# Reading a Binding Site: A Minibinder Against Lumazine Synthase

One tyrosine on the target meets more of this binder than any other residue at the site. The target is 6,7-dimethyl-8-ribityllumazine synthase from Pseudomonadota, an enzyme of riboflavin (vitamin B2) biosynthesis. The binder is an 89-residue helical minibinder. All structures and binding effects described here are computed; none has been measured in a laboratory.

Target sequence: MTGIKTIEGMMTPNDGRYAIVVTRWNAYVVESLVEGAIDSLKRHGVKEDQLTIIRCPGAFELPLVVKKVAASGKYDAIIALGAVIRGGTPHFEFVAGECTKGMSSVMMEKEIPVSFGVLTVDTIEQAIERAGTKMGNKGEEAALAAFEMVSLLKNLES

Starting design: GLSHREVIKEFRKFLEENPDFSAKELLKLFVKLIKESDEDAQVVAFELYKLILKGKNKEEVKALLKEIENKPPEEAKKIIKEFLEKKSQ

Predicted complex (target, then binder):
């Protein structure tokens, strides 16, 4: 263990530029995810001028928007936020699966971190538990993952 | 569906009628309101749910509800969020 070179992301302030790509559906949940994401980044020294919010209709549209944002070359990481709640979407598993696959594909193709802060849950209760009430905030988790990845990738280039 | 003003009134009524409410009773009210409410009202409902769940002083919450009862939805949202942030300091 001693003497093994370790390369890791740092949780100290960086000059990364973050795109927060956000779905409109289930706005009450998603707004809380956005707030959690922004608050966590600010507490790690990220300034408001390092952040851009991009809004789209729903999880089905998310991969296309994320691809366009990644292709722009303007950002160091993308934080995808949304909520898909079963019962409000007749093809729930299809929408959730295609959303995840699409964003994973963009991340590998464009070599940019795309953190997945999209809730895919069965009930309203489950959604709010992960949106800043009982079980943390998924937006915060996704934002901090992106923050760490920006630092890691920069350190890999050194 | 229900407007944000109707949601605010439902929370005020709930607090007045249920001084010793459980977390489960509050959750049931919230879920019912989400299913019956328009988008602006849903946002207000969740902000109020979070506020009440955190155990804020009930008289301060009741005063807040009266303050925002006649405000537009965006202004009501802002005031609720500011209230939450001040008490977190």
């Amino acid at each position: 263990m001693t003497g093994i070179k370790t390369i890791e992301g740092m949780m100290t302030p960086n000059d990364g530029r973050y795109a927060i790509v956000v779905t409109r559906w289930n706005a009450y949940v998603v707004e809380s995810l956005v707030e959690g994401a922004i608050d966590s980044l600010k507490r790690h020294g990220v300034k408001e001028d390092q952040l851009t919010i991009i809004r789209c209709p729903g999880a089905f549209e998310l991969p296309l928007v994320v691809k366009k944002v990644a292709a722009s070359g303007k950002y160091d990481a993308i934080i995808a936020l949304g909520a898909v709640i079963r019962g409000g979407t007749p093809h729930f598993e299809f929408v959730a699966g295609e959303c995840t696959k699409g964003m994973s594909s963009v991340m590998m193709e464009k070599e940019i971190p795309v953190s997945f802060g999209v809730l895919t849950v069965d009930t309203i209760e489950q959604a709010i538990e992960r949106a800043g009430t009982k079980m943390g905030n998924k937006g915060e988790e996704a934002a901090l993952a992106a923050f760490e990845m920006v630092s890691l990738l920069k350190n890999l280039e050194s | 569906g229900l407007s944000h003003r109707e949601v605010i009134k439902e929370f005020r009524k709930f607090l007045e009628e249920n001084p010793d409410f459980s977390a489960k009773e509050l959750l049931k009210l919230f879920v019912k309101l989400i299913k019956e409410s328009d988008e602006d009202a849903q946002v207000v409902a969740f902000e109020l749910y979070k506020l009440i769940l955190k155990g804020k002083n009930k008289e301060e919450v009741k005063a807040l509800l009266k303050e925002i009862e006649n405000k537009p939805p965006e202004e009501a949202k802002k005031i609720i969020k500011e209230f939450l942030e001040k008490k977190s300091q």

That tyrosine is Tyr28. Around it on the target lie Ala27, Ile124 and Ile128, which are nonpolar, the acidic Glu31, Glu35 and Glu125, and a loop containing Ala131, Gly132 and Thr133. The binder covers this surface with helices 2 and 3, while Lys81 on helix 5 reaches the glutamates. The starting design is the first current lead, and each variant is compared with whichever design holds that place at the time.

## The binder's N-terminal loop

Problem: The edit is S3T. Binder Ser3 sits in the loop before the first helix and has no steady contact with the target. What does an extra methyl group do here?

Solution: Predicted binding stays about level, and the current lead is kept. Thr3 has no steady target contact either, which probably explains why so mild an edit goes unnoticed.

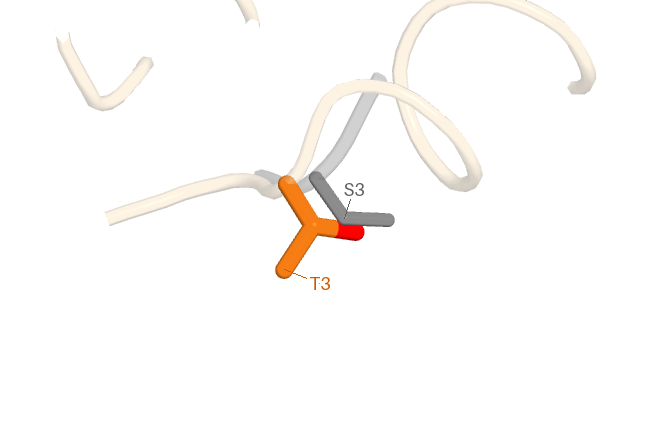
S3T in close-up, with the old side chain gray and the new one orange; target residues would be blue, but none is close enough to be drawn. Throughout, dashed lines are the polar contacts of just the one model drawn; a bond that most other predictions lack is treated as absent in the text.

## Helix 3 against Ile128 and the loop

Problem: The edit is Y49V. On binder helix 3, Tyr49 lies against target Ile128. Can a small aliphatic side chain do the job of an aromatic one?

Solution: This variant is predicted to diminish binding severely, so the current lead stands. The model no longer places the binder with confidence, leaving no new contacts to read. Valine is much smaller than tyrosine and probably covers too little of Ile128.

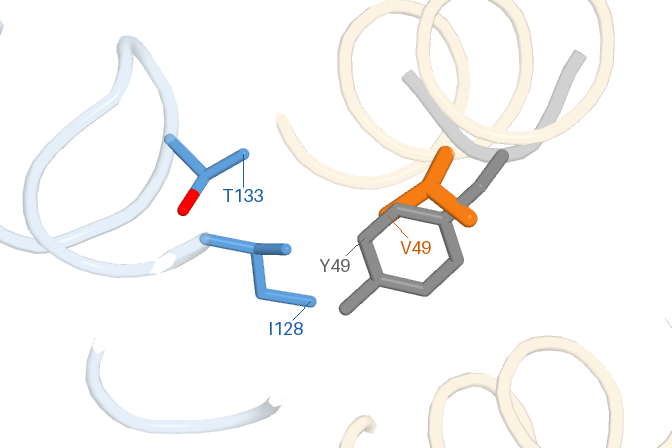
Y49V in close-up, with target residues Ile128 and Thr133.

Problem: The edit is F46T. Binder Phe46, also on helix 3, touches target Tyr28, Ser32, Ile128, Ala131 and Thr133. What happens when a small, partly polar residue takes its place?

Solution: The variant ranks far lower, and Phe46 stays in the current lead. Its binding pose is too uncertain to interpret. A likely reason is that threonine is too small and too polar to replace phenylalanine's broad nonpolar contact.

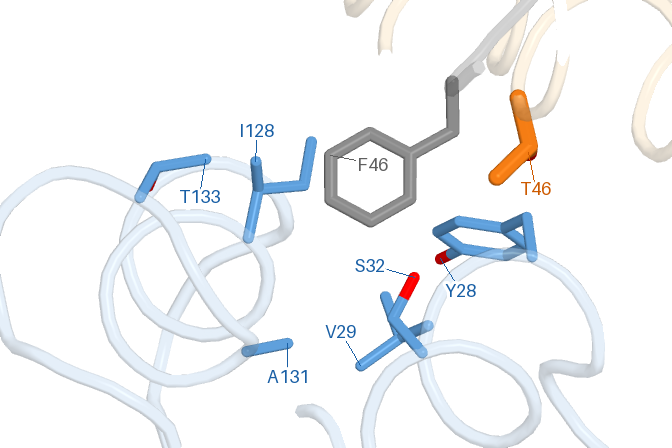
F46T in close-up, with target residues Tyr28, Val29, Ser32, Ile128, Ala131 and Thr133.

## Across helices 2, 3 and 5

Problem: Four edits arrive together: L27Q + V43M + K50S + K77E. In the binder, Leu27 rests on target Glu125, Val43 on Ala27 and Tyr28, and Lys50 hydrogen-bonds to Ser32. Lys77 only grazes Glu31. How does the set fare?

Solution: Binding is predicted to diminish drastically, and none of the four is adopted. No dependable pose remains. Two of the edits remove a positive charge near target glutamates, which may contribute, but the variant cannot show which edit does the harm.

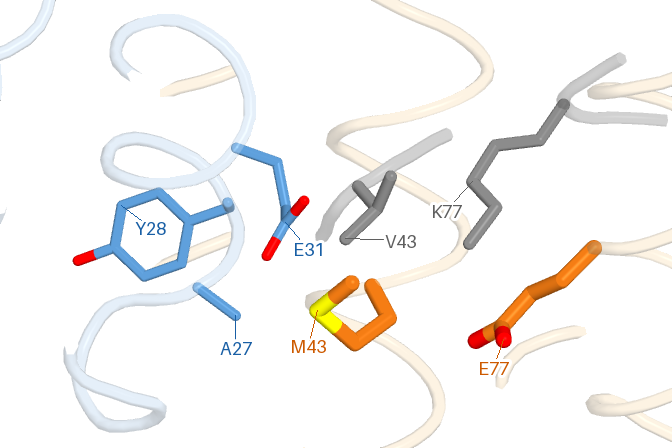
V43M and K77E in close-up, with target residues Ala27, Tyr28 and Glu31.

Problem: Another set of four: I34L + F46Y + L53R + K81Q. Binder Ile34 touches target Tyr28 and Ile124, and Phe46 spans Tyr28, Ser32, Ile128, Ala131 and Thr133. Leu53 just reaches Thr133, while Lys81 forms salt bridges with Glu31 and Glu35. Does the combination hold?

Solution: It ranks far below the current lead, which remains unchanged. The predicted placement is unreliable, so contacts cannot be compared. K81Q gives up the charge that pairs with the two glutamates, a plausible part of the loss, though the blame cannot be divided among the edits.

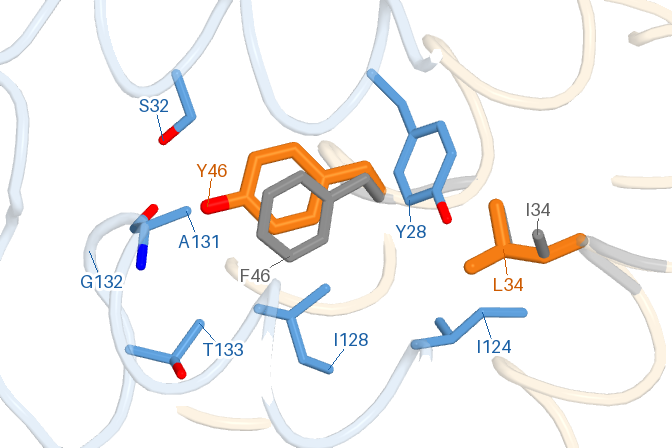
F46Y and I34L in close-up, the variant laid onto the earlier design's pose, with target residues Tyr28, Ser32, Ile124, Ile128, Ala131, Gly132 and Thr133.

## Around Tyr28

Problem: The edit is V43W. Binder Val43, on helix 3, nestles against target Ala27 and Tyr28. Would a large aromatic side chain make more of this spot?

Solution: No gain appears; the variant is predicted to diminish binding greatly, and Val43 is retained. The model finds no trustworthy arrangement. Tryptophan is far bulkier than valine and probably does not fit in the space available.

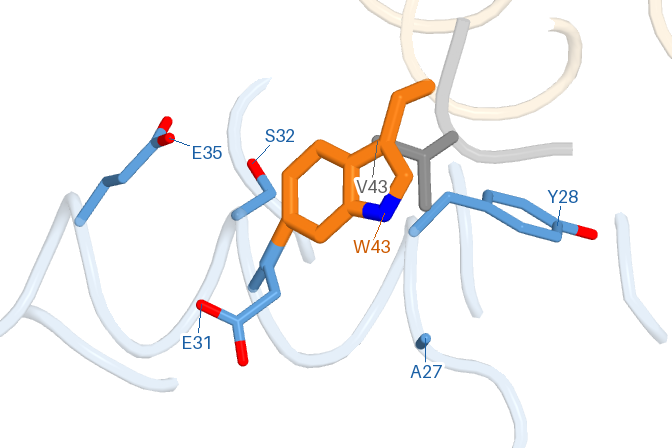
V43W in close-up, with target residues Ala27, Tyr28, Glu31, Ser32 and Glu35.

Problem: The edit is F46L, made alone. Binder Phe46 still touches target Tyr28, Ser32, Ile128, Ala131 and Thr133. Leucine is nonpolar too, so is that enough?

Solution: The current lead keeps its phenylalanine, because this variant ranks far lower. Once more the pose is too doubtful to supply contacts. Leucine has a shorter reach than phenylalanine, which may leave part of the surface uncovered.

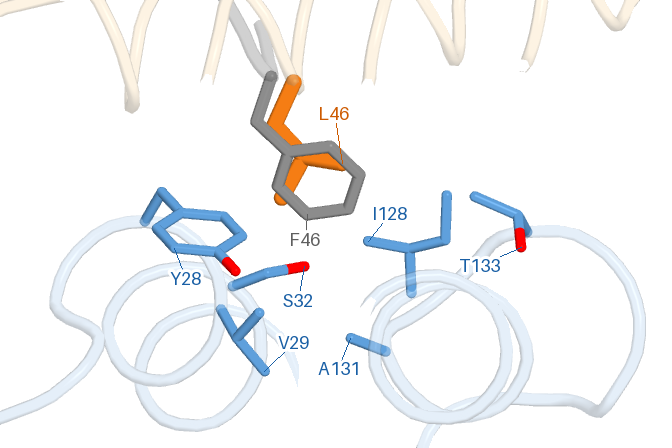
F46L in close-up, with target residues Tyr28, Val29, Ser32, Ile128, Ala131 and Thr133.

Problem: The edit is I34L, also made alone. Binder Ile34, on helix 2, touches target Tyr28 and Ile124. Leucine has the same atoms in a different branching pattern. Does the pattern matter?

Solution: Apparently so: binding is predicted to diminish sharply, and Ile34 remains. No new contacts can be read with confidence. As size and polarity hardly change, the likely cause is side-chain shape.

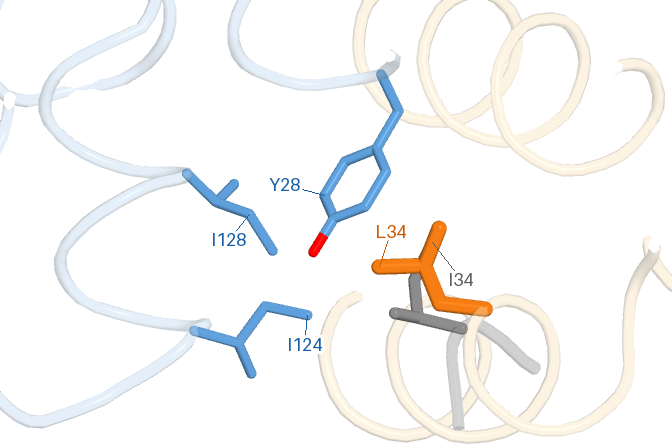
I34L in close-up, with target residues Tyr28, Ile124 and Ile128.

## The charged edge at Glu31

Problem: The edit is K77R. Binder Lys77, on helix 5, makes only marginal contact with target Glu31. Does it matter which positive side chain stands here?

Solution: The two designs rank about the same, so the current lead is not replaced. Arg77 also makes only slight contact with Glu31, while nearby Lys81 loses its salt bridge to that glutamate. Keeping the positive charge at position 77 may help to offset that loss.

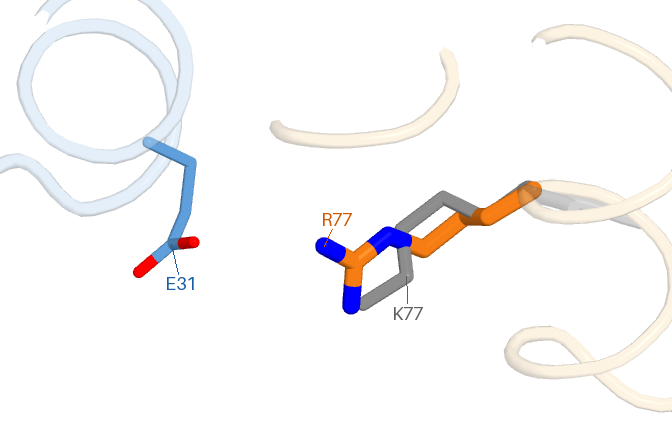
K77R in close-up, with target residue Glu31.

## Helix 3 again: Tyr49 and Gln42

Problem: The edit is Y49W. Binder Tyr49 lies against target Ile128. This time the replacement is a larger aromatic. Does it serve?

Solution: The variant ranks far lower, and Tyr49 stays. The binder's position is again unresolved. Tryptophan keeps the aromatic character but adds bulk, so the extra size may be what the site cannot accommodate.

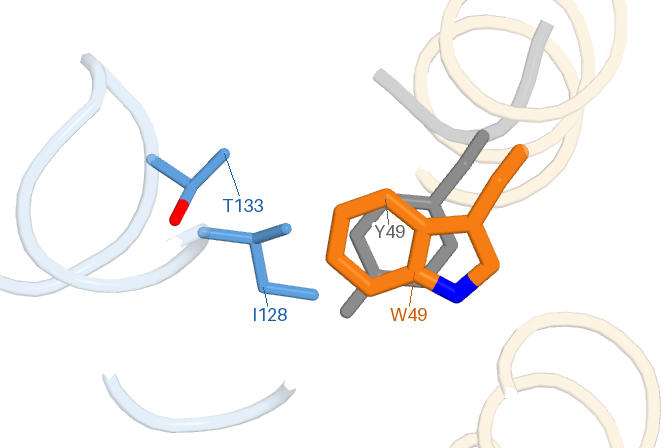
Y49W in close-up, with target residues Ile128 and Thr133.

Problem: The edit is Q42N. Binder Gln42, on helix 3, touches target Tyr28. Asparagine carries the same polar group on a shorter side chain. What does the shortening cost?

Solution: It is predicted to diminish binding, plainly though less drastically than many other edits here, and Gln42 is kept. Asn42 still touches Tyr28, but binder Ile34 and Lys35 both lose contact with Ile124. The shorter side chain may let the neighboring helix settle differently.

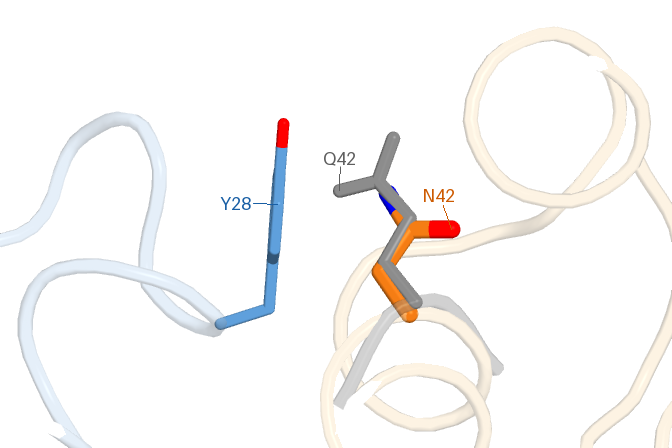
Q42N in close-up, with target residue Tyr28.

## Helix 2 over Ile128

Problem: The edit is F30T. Binder Phe30, on helix 2, touches target Tyr28 and Ile128. What follows when this large aromatic becomes a small, partly polar residue?

Solution: This edit is predicted to boost binding, and the variant becomes the current lead. Thr30 has only a faint contact with Ile128, but binder Leu27 now reaches Ile128 as well as Glu125. The smaller side chain probably makes room for Leu27.

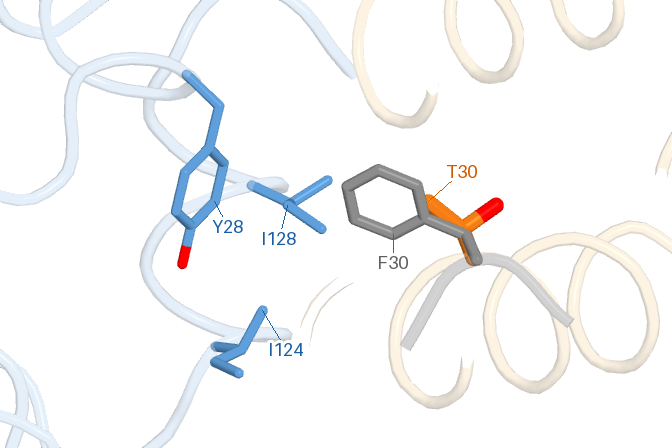
F30T in close-up, with target residues Tyr28, Ile124 and Ile128.

Problem: With Thr30 in place, four edits come together: L27M + V31I + I34Y + F46Y. Binder Leu27 touches target Glu125 and Ile128, Val31 touches Ile124 and Glu125, and Ile34 touches Tyr28 and Ile124. Phe46 covers Tyr28, Ser32, Ile128, Ala131 and Thr133. Can the nonpolar core be reworked at once?

Solution: The variant ranks far lower and is set aside. Its pose is not dependable. Adding two tyrosines brings both bulk and polar hydroxyls into a mostly nonpolar area, a possible cause, but no single edit can be held responsible.

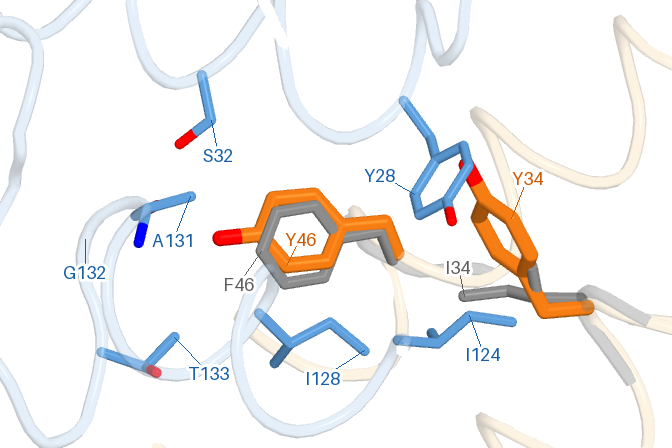
F46Y and I34Y in close-up, the variant laid onto the earlier design's pose, with target residues Tyr28, Ser32, Ile124, Ile128, Ala131, Gly132 and Thr133.

## Position 46 on helix 3

Problem: The edit is F46M. Binder Phe46 touches target Tyr28, Ser32, Ile128, Ala131 and Thr133. How does a long, flexible, nonpolar side chain compare?

Solution: It ranks higher and takes over as the current lead. Met46 touches only Tyr28 and Ile128, so the contact list alone does not explain the gain. Perhaps methionine's flexibility lets it fit these two residues well.

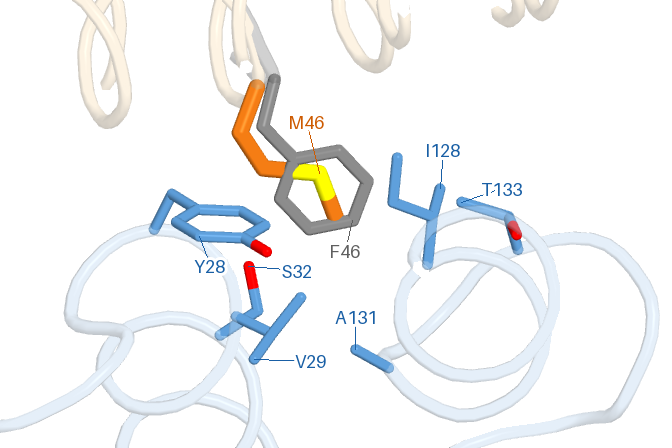
F46M in close-up, with target residues Tyr28, Val29, Ser32, Ile128, Ala131 and Thr133.

## The binder's C-terminal end

Problem: The edits are E82K + E85K + K86E + K87L. All four positions lie on helix 5, and none of the old residues has a steady target contact. Can edits here matter?

Solution: Together they are predicted to boost binding, and this variant becomes the current lead. The new residues make no steady target contact either, so the contacts do not explain the gain, and it cannot be assigned to any one edit.

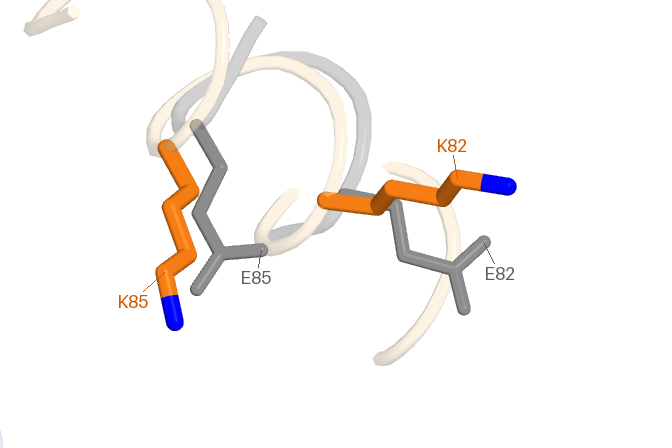
E85K and E82K in close-up; no target residue is close enough to be drawn.

## What this site wants

The last current lead is the best design overall, and it ranks far above the starting design. Whether it binds in reality is unknown.

Final design: GLSHREVIKEFRKFLEENPDFSAKELLKLTVKLIKESDEDAQVVAMELYKLILKGKNKEEVKALLKEIENKPPEEAKKIIKKFLKELSQ

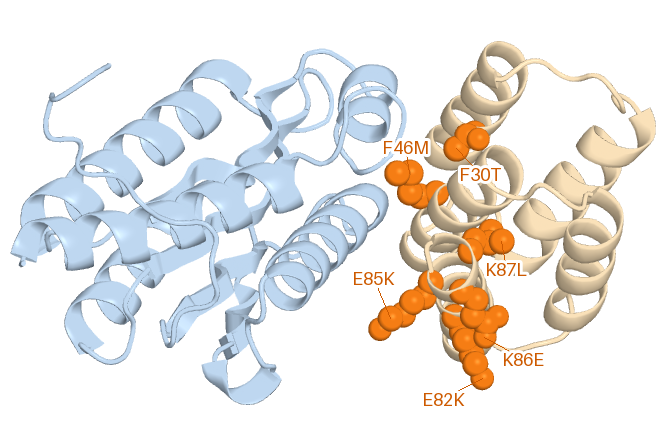
The whole final complex, target pale blue and binder pale orange, with side chains that differ from the start shown as orange spheres.

The predictions favor a nonpolar patch on helices 2 and 3, fitted closely to target Tyr28, Ile124 and Ile128. Ile34 and Val43 do best unchanged: leucine at 34 and tryptophan at 43 each fail alone. Tyr49 appears to need its particular size, since both valine and tryptophan rank far lower. Position 46 favors a long nonpolar side chain, with methionine ahead of phenylalanine; threonine and leucine fare badly, and tyrosine was tried only alongside other edits. Position 30 favors small threonine over phenylalanine, leaving Leu27 to meet Ile128. Gln42 is better not shortened.

Around the patch, the target's glutamates call for positive charge. In the final model, Lys81 pairs with Glu31 and Glu35, and Lys50 pairs with Glu35 and hydrogen-bonds to Ser32. Lys54 hydrogen-bonds to the backbone of Gly132. Losing charge at 50, 77 or 81 was tested only within sets, so its separate cost is unknown. Binder Glu47 remains near Glu35, a like-charge pairing that is best not added to. Away from the interface, helix 5 can still affect the prediction, for reasons the contacts do not reveal.